Side-chain recognition between a minibinder and a response regulator

The target is a two-component system response regulator from Actinomycetes, or possibly one domain of it.

Target sequence: MAGFAAGDGDRLAGAGLTTREGEVLRLMARGPSDAEIAAELVLGVETVTTQVAGALAKTGSRNRTQAVVAAYSSGFVDPRFPVR

Starting minibinder sequence: SSEASKKLIRNLNFDGHTAKELVDVFDNFIKIIKLDLDDIIANGGSDDDIDDLIDIAKVFYEVAAKQIDELGDSDDAKKAKAKIDAILDDFLNQ

Predicted starting complex, target first:
Amino acid sequence: MAGFAAGDGDRLAGAGLTTREGEVLRLMARGPSDAEIAAELVLGVETVTTQVAGALAKTGSRNRTQAVVAAYSSGFVDPRFPVR
Amino acid sequence: SSEASKKLIRNLNFDGHTAKELVDVFDNFIKIIKLDLDDIIANGGSDDDIDDLIDIAKVFYEVAAKQIDELGDSDDAKKAKAKIDAILDDFLNQ
């Protein structure tokens, strides 16, 4: 199936985020730690840490701050409603 | 780079945000920066990386403060400005 349709998050569509990486990126925008994300998603902390690293790599980001700014700028995350 | 992030932040559109939503967005962003600062402190990193994150927090503050000013001079806007001032002051003094 070719690419995603245009819309929210389409600026990150070519980044290759998995579904789980996208979920983690949206939660990161609320400011929780990896442990807090793990509790929310009912995952092990090491799994979340791997997903964070994947999201950082795929957004070209050195840290959480850069990844979240990229998500806001692209429309992948609405700052008012970061979990959408 | 930090300069690219600052440019993106300055171009964010917060039209339609309420005063409370602007406070919440800023508070969340400071939490994210604190997590990255904790990582630098725990794992080693340069003073330049720390300075970059502090600068990014200040740029986001400027954008949030400008957007709150555009809401007018209501009690809600004044309270929101005081809250983001307090959040930034607390962040800078740790």
């Amino acid at each position: 199936m070719a690419g995603f349709a245009a819309g929210d998050g389409d600026r990150l569509a070519g980044a290759g985020l998995t579904t789980r990486e996208g979920e983690v990126l949206r939660l990161m925008a609320r400011g929780p730690s990896d442990a807090e994300i793990a509790a929310e998603l009912v995952l092990g902390v090491e799994t979340v840490t791997t997903q964070v690293a994947g999201a950082l790599a795929k957004t070209g980001s050195r840290n959480r701050t850069q990844a979240v700014v990229a998500a806001y700028s692209s429309g992948f995350v609405d700052p008012r409603f970061p979990v959408r | 780079s930090s300069e690219a992030s600052k440019k993106l932040i300055r171009n964010l559109n917060f039209d339609g945000h309420t005063a409370k939503e602007l406070v919440d967005v800023f508070d969340n962003f400071i939490k994210i920066i604190k997590l990255d600062l904790d990582d630098i402190i725990a794992n080693g990193g340069s003073d330049d990386d720390i300075d970059d994150l502090i600068d990014i927090a200040k740029v986001f503050y400027e954008v949030a403060a400008k957007q709150i000013d555009e809401l007018g001079d209501s009690d809600d806007a004044k309270k929101a400005k005081a809250k983001i001032d307090a959040i930034l002051d607390d962040f800078l003094n740790q």

Every structure and effect described here is a prediction, and none comes from a binding experiment.

With the starting binder as the parent, the first variant is Ile9Val/Asp36Trp/Phe60Met, which the calculation strongly disfavors. In the parent, Ile9 rests on target Val69 and Phe60 on target Tyr72. Asp36, on the binder's second helix, hydrogen-bonds to the backbone of target Arg64 and Thr65 and to the Thr65 side chain, and forms a salt bridge with Arg64. The variant cannot be placed reliably on the target. Tryptophan could not reproduce that polar network, which makes it a likely cause, although the three mutations are not separated.

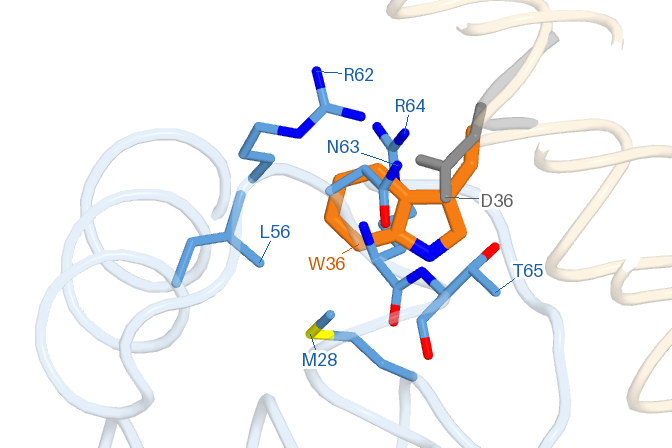
Asp36Trp is overlaid on the parent's pose near target Asn63, Arg64 and Thr65, with the old side chain gray, the new one orange and target residues blue. Each close-up shows one of several predicted models, with close polar atoms joined by dashes; some don't hold up in repeat predictions, and the text doesn't count them.

Ile32Val/Ile33Val is predicted to be beneficial. Each mutation removes one carbon from a side chain on the second helix. Binder residue 32 keeps its contacts with target Ala29, Arg64 and Val68 but leaves Thr65, which binder residue 33 now only grazes. Meanwhile, binder Phe29 gains a contact with target Val68. Less bulk may let the helix settle more comfortably, though neither valine can be credited alone. This variant becomes the parent.

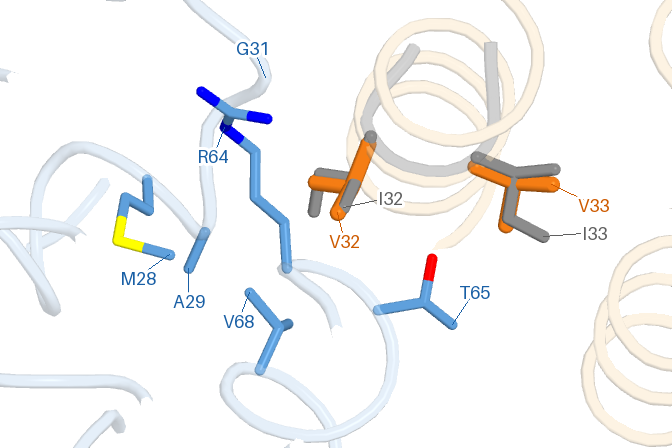
Ile32Val and Ile33Val are shown with target Ala29, Arg64, Thr65 and Val68.

For Val32Met/Leu35Glu/Ile56Met, the predicted effect is strongly deleterious. Binder Met32 trades target Ala29 for Thr65, and binder Phe29 loses target Val68. The new glutamate keeps the leucine's contact with target Ser33 but loses Arg64, forming no salt bridge despite its complementary charge. Binder Met56 adds a contact with target Gln66 and binder Val33 closes on target Thr65, so added contacts are no assurance of a better fit.

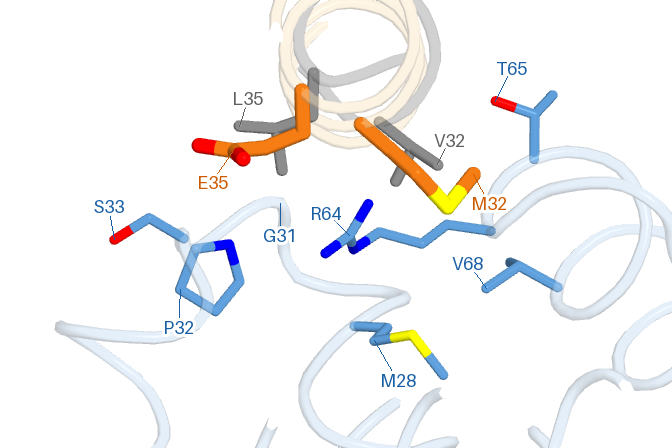
Val32Met and Leu35Glu appear beside target Ser33, Arg64, Thr65 and Val68.

Ser1Asn/His17Thr/Val32Met is disfavored by the calculation. The binder's first residue stays at the fringe of target Gln66, while its residue 17 keeps target Arg80 and loses Pro79. The methionine again exchanges target Ala29 for Thr65, and binder Phe29, Leu35 and Ile56 lose contact with target Val68, Arg64 and Thr65, respectively. Both variants containing Met32 fare poorly, suggesting that a long side chain there unsettles its neighbors, although the mutation is not tested alone.

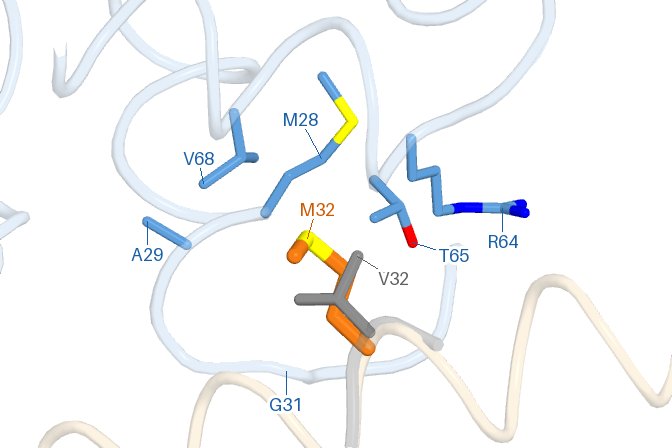
Val32Met is shown among target Ala29, Arg64, Thr65 and Val68.

The combination Ser1Gln/Val33Asn/Asp52Trp is predicted to be highly deleterious. The glutamine reaches target Arg62, and the tryptophan lies against target Thr65 and Gln66, where the aspartate had no lasting contact. The asparagine, like the valine before it, only brushes target Thr65. Binder Phe29 loses target Val68, however, and binder Ile56 loses target Thr65. The large indole may displace existing packing, or the polar asparagine may suit its place on the helix poorly.

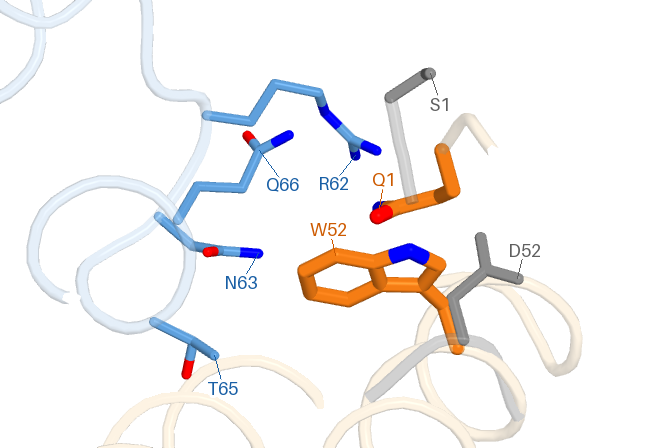
Asp52Trp and Ser1Gln are drawn with target Arg62, Asn63, Thr65 and Gln66.

Lys31Tyr, a single mutation, is strongly disfavored. The lysine lies against target Gly31, and the tyrosine extends that contact to Pro32. At the same time, binder Val32 loses target Ala29 and Val68, and binder Leu35 loses target Arg64. A plausible reading is that a rigid ring against this target loop props the second helix away from the surface that its neighbors cover.

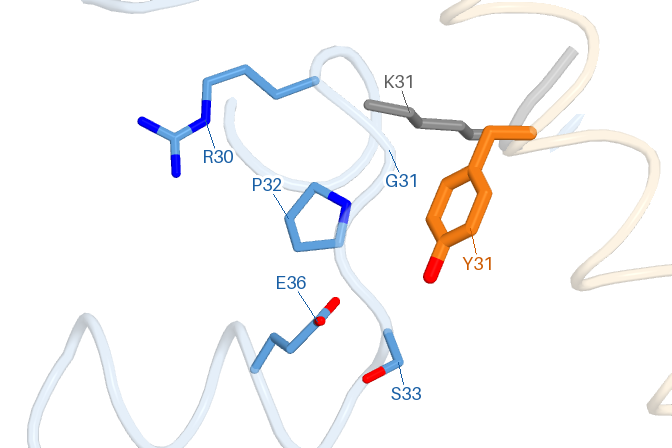
Lys31Tyr appears next to target Arg30, Gly31, Pro32 and Ser33.

Leu12Val is predicted to be neutral. From the loop after the binder's first helix, either side chain touches target Tyr72 and Ser73. The shorter hydrophobic group appears sufficient but offers no advantage, and the parent keeps its leucine.

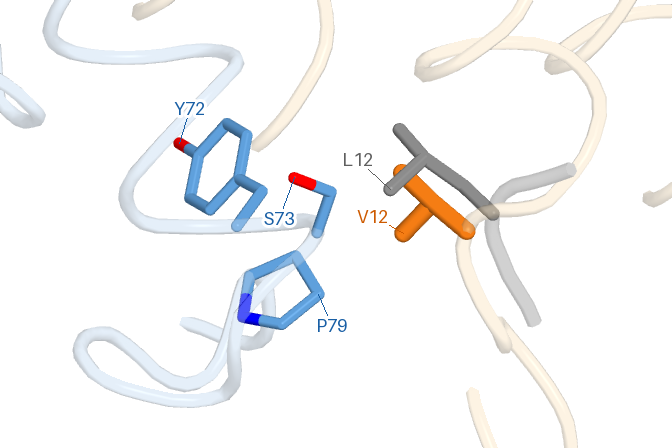
Leu12Val is shown with target Tyr72, Ser73 and Pro79.

With Leu35Met/Asp52Gly, the computed effect is deleterious. Binder residue 35 shifts from target Ser33 and Arg64 to Gly31 and Pro32, and binder Val32 loses target Ala29. Binder residue 52 has no persistent contact in either form. The cost could come from uncovering the aliphatic part of target Arg64, from placing a flexible glycine within the binder's third helix, or from both.

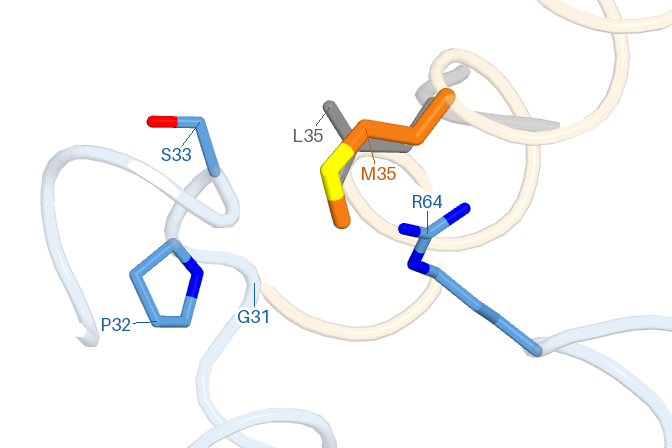
Leu35Met is drawn beside target Gly31, Pro32, Ser33 and Arg64.

His17Val is favored by the calculation. The histidine, in a binder loop, touches target Pro79 and Arg80, whereas the valine touches only Arg80 in this model. Binder Phe60 also loses target Tyr72, so the contacts do not explain the gain. A compact nonpolar group may simply suit this loop better than an imidazole. Val17 joins Val32 and Val33 in the new parent.

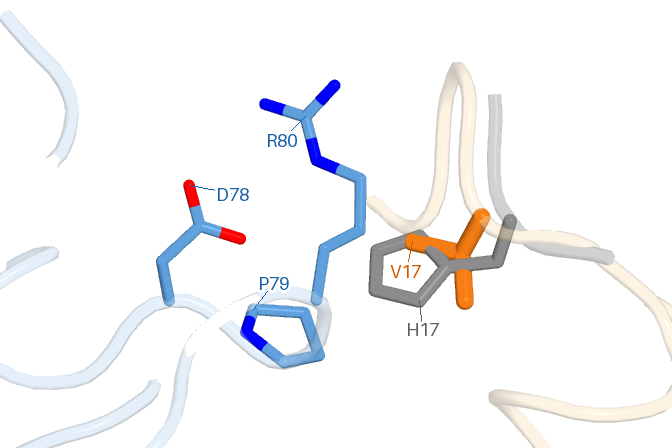
His17Val appears with target Asp78, Pro79 and Arg80.

Asp76Glu leaves the prediction essentially unchanged and is not retained. The position lies on the binder's fourth helix, away from the target, and the mutation preserves its charge.

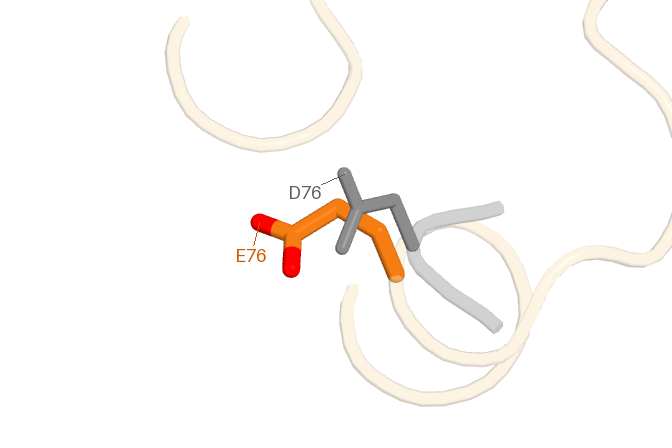
Asp76Glu is shown with no target residue near enough to be drawn.

The pair Asn28Glu/Asp36Asn is predicted to be deleterious. Binder residue 28 stays against target Arg30 and gains a salt bridge to it. Binder Asn36 keeps the hydrogen bonds to target Thr65 but loses the one to the Arg64 backbone, and binder Ile56 leaves target Thr65. A carboxylate can accept hydrogen bonds through both oxygens, which suits consecutive backbone NH groups, while an amide replaces one oxygen with a donor. That loss may outweigh the new ion pair, although the two effects are not isolated.

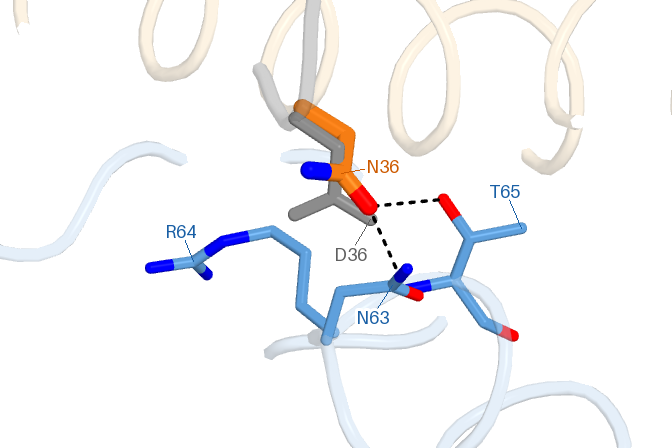
Asp36Asn is drawn with target Asn63, Arg64 and Thr65.

Ser5Thr/Leu8Lys/Gln67Asn is neutral in the calculation, and the parent stands. On the first helix, the threonine makes a definite contact with target Val69, which the serine only skims. The lysine preserves the leucine's contacts with target Val69 and Ser73, presumably through its methylene chain. Binder residue 67 remains out of steady contact, and binder Ile56 loses target Thr65 with no net penalty.

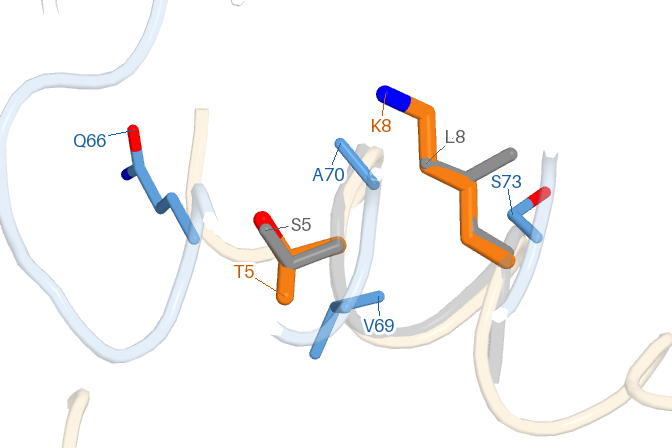
Leu8Lys and Ser5Thr appear beside target Gln66, Val69, Ala70 and Ser73.

Leu8Lys/Asp51Asn is also predicted to be neutral and is not carried forward. Binder Lys8 again lies on target Val69 and Ser73, and binder residue 51 makes no sustained contact before or after. Two variants thus suggest that position 8 tolerates a charged tip on a side chain with a nonpolar stem.

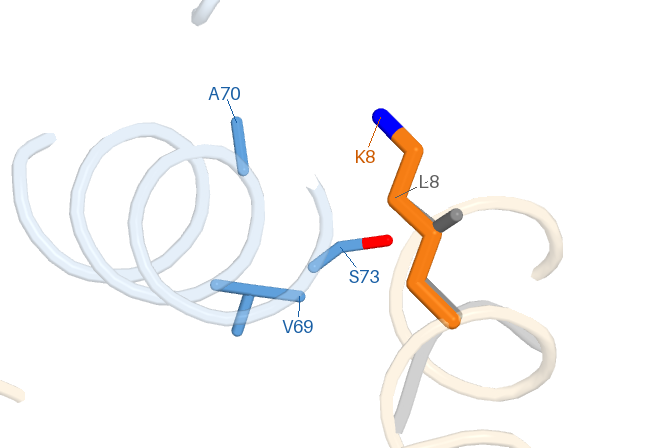
Leu8Lys is shown against target Val69, Ala70 and Ser73.

Ser5Thr on its own has no appreciable predicted effect. The added methyl group firms up the contact with target Val69, while binder Val32 loses target Ala29 and binder Ile56 loses target Thr65. These changes may cancel, or each may matter little. The parent is unchanged.

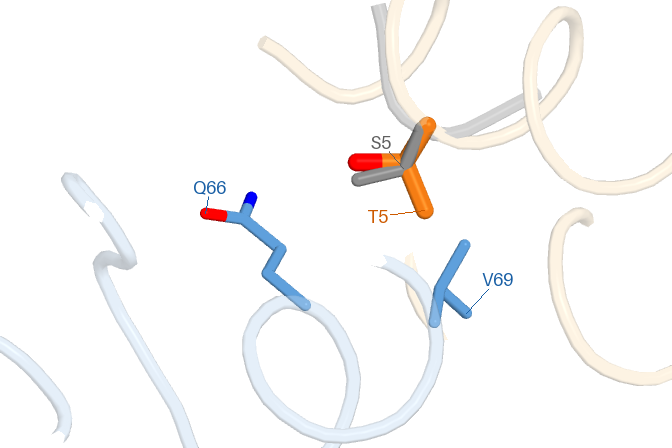
Ser5Thr is drawn near target Gln66 and Val69.

For Val25Ile/Leu53Ile, the prediction is again neutral, and neither mutation is kept. Binder Ile25 adds target Arg80 to the valine's contact with Pro79, and binder residue 53 stays on target Thr65. Elsewhere, binder Phe60 regains target Tyr72, while binder Phe14 and Phe29 lose target Pro79 and Val68, respectively. These conservative exchanges seem to redistribute the packing without improving it.

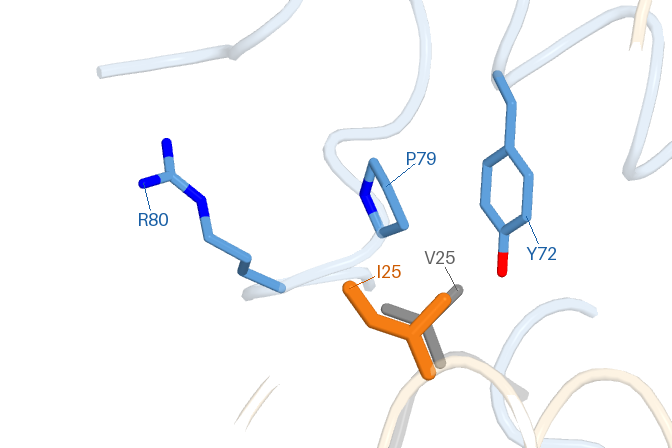
Val25Ile appears among target Tyr72, Pro79 and Arg80.

Ser5Thr/Glu21Arg/Asn28Asp is predicted to be beneficial. Where binder Glu21 only rests against target Arg80, the arginine also reaches Pro82 and hydrogen-bonds to the backbone of target Pro79 and Phe81. Its long chain and guanidinium donors suit the exposed carbonyls of a loop. Binder Asp28 stays on target Arg30 without a salt bridge, and binder Thr5 contacts target Gln66 and Val69. Binder Val32 and Ile56 lose the same contacts as with Ser5Thr alone. Since that mutation is neutral by itself, the arginine is the likeliest source of the gain, but the aspartate may contribute. All three pass into the parent.

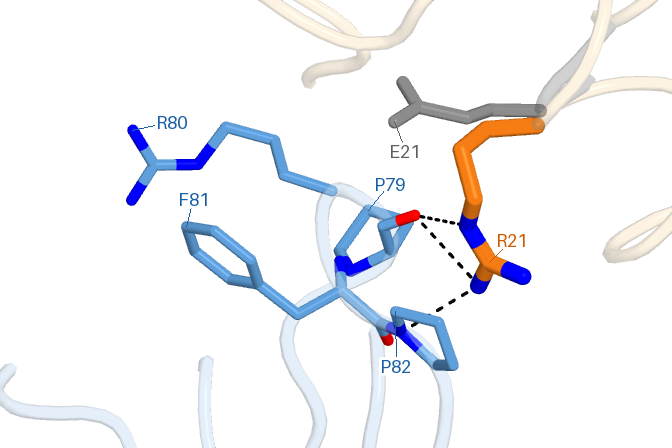
Glu21Arg is shown with target Pro79, Arg80, Phe81 and Pro82.

Asp36Ile is strongly disfavored by the calculation. The parent's aspartate hydrogen-bonds to target Arg64 and Thr65 and pairs with the Arg64 charge. Isoleucine can do neither, and the model finds no dependable binding arrangement. Because the mutation stands alone, it is the clearest evidence that the predicted complex relies on this position.

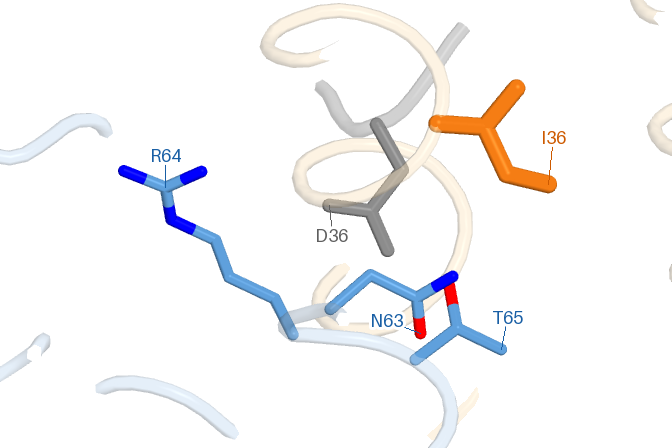
Asp36Ile is overlaid on the parent's pose beside target Asn63, Arg64 and Thr65.

Leu35Ala/Asp36Met is predicted to be severely deleterious. The methionine still lies against target Asn63, Arg64 and Thr65, but without the hydrogen bonds or salt bridge, and the alanine gives up the leucine's contacts with target Ser33 and Arg64. Binder Thr5, Leu8 and Lys31 also lose target Gln66, Ser73 and Gly31, respectively. Filling the polar site seems no substitute for bonding to it, though the alanine may share the blame.

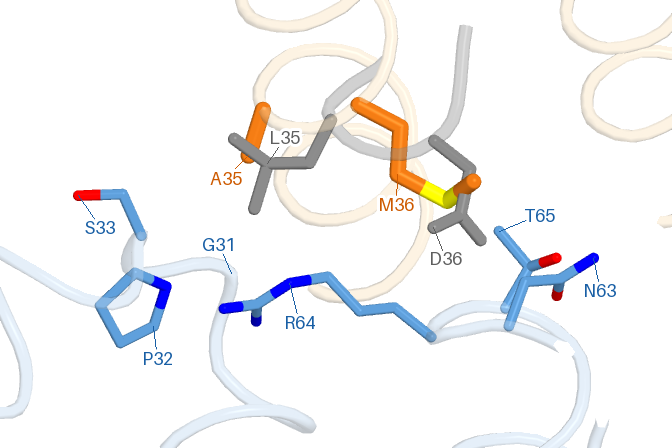
Asp36Met and Leu35Ala are drawn with target Ser33, Asn63, Arg64 and Thr65.

The best design overall is Ser5Thr/His17Val/Glu21Arg/Asn28Asp/Ile32Val/Ile33Val. The calculation favors it strongly over the starting binder and models its interface with confidence.

Final sequence: SSEATKKLIRNLNFDGVTAKRLVDVFDDFIKVVKLDLDDIIANGGSDDDIDDLIDIAKVFYEVAAKQIDELGDSDDAKKAKAKIDAILDDFLNQ

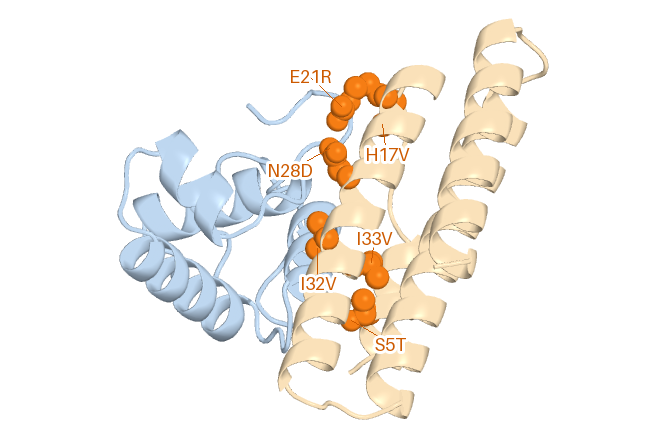
The whole final complex is shown with the target pale blue, the binder pale orange and the side chains that differ from the start as orange spheres.

Against this target, the predictions favor a binder whose second helix carries an aspartate at position 36, where it can accept hydrogen bonds from target Arg64 and Thr65 at the start of a target helix. Every variant that replaces it is disfavored, even the one with asparagine. Toward the other end of the binder helix, the preferred design has Arg21 bonding to the backbone of target Pro79 and Phe81, with Asp28 beside target Arg30. Binder Asp39 and Asp49 form salt bridges with target Arg64 and Arg62, respectively, although their importance is untested.

Around these polar anchors, the predictions favor compact nonpolar side chains: valines together at binder positions 32 and 33, valine at 17 by target Pro79 and Arg80, and leucine retained at 35 over target Ser33 and Arg64. Binder Phe29 covers target Thr65, Val68 and Val69, with the first helix adding contacts around Val69. Binder positions 5, 8, 12, 25 and 53 tolerate the mutations tried. The changes to avoid are a hydrophobic residue at 36 and tyrosine at 31 and, on the weaker evidence of combined mutations, methionine at 32, replacements of Leu35, and tryptophan or glycine at 52. A new contact is best judged together with the packing that it displaces.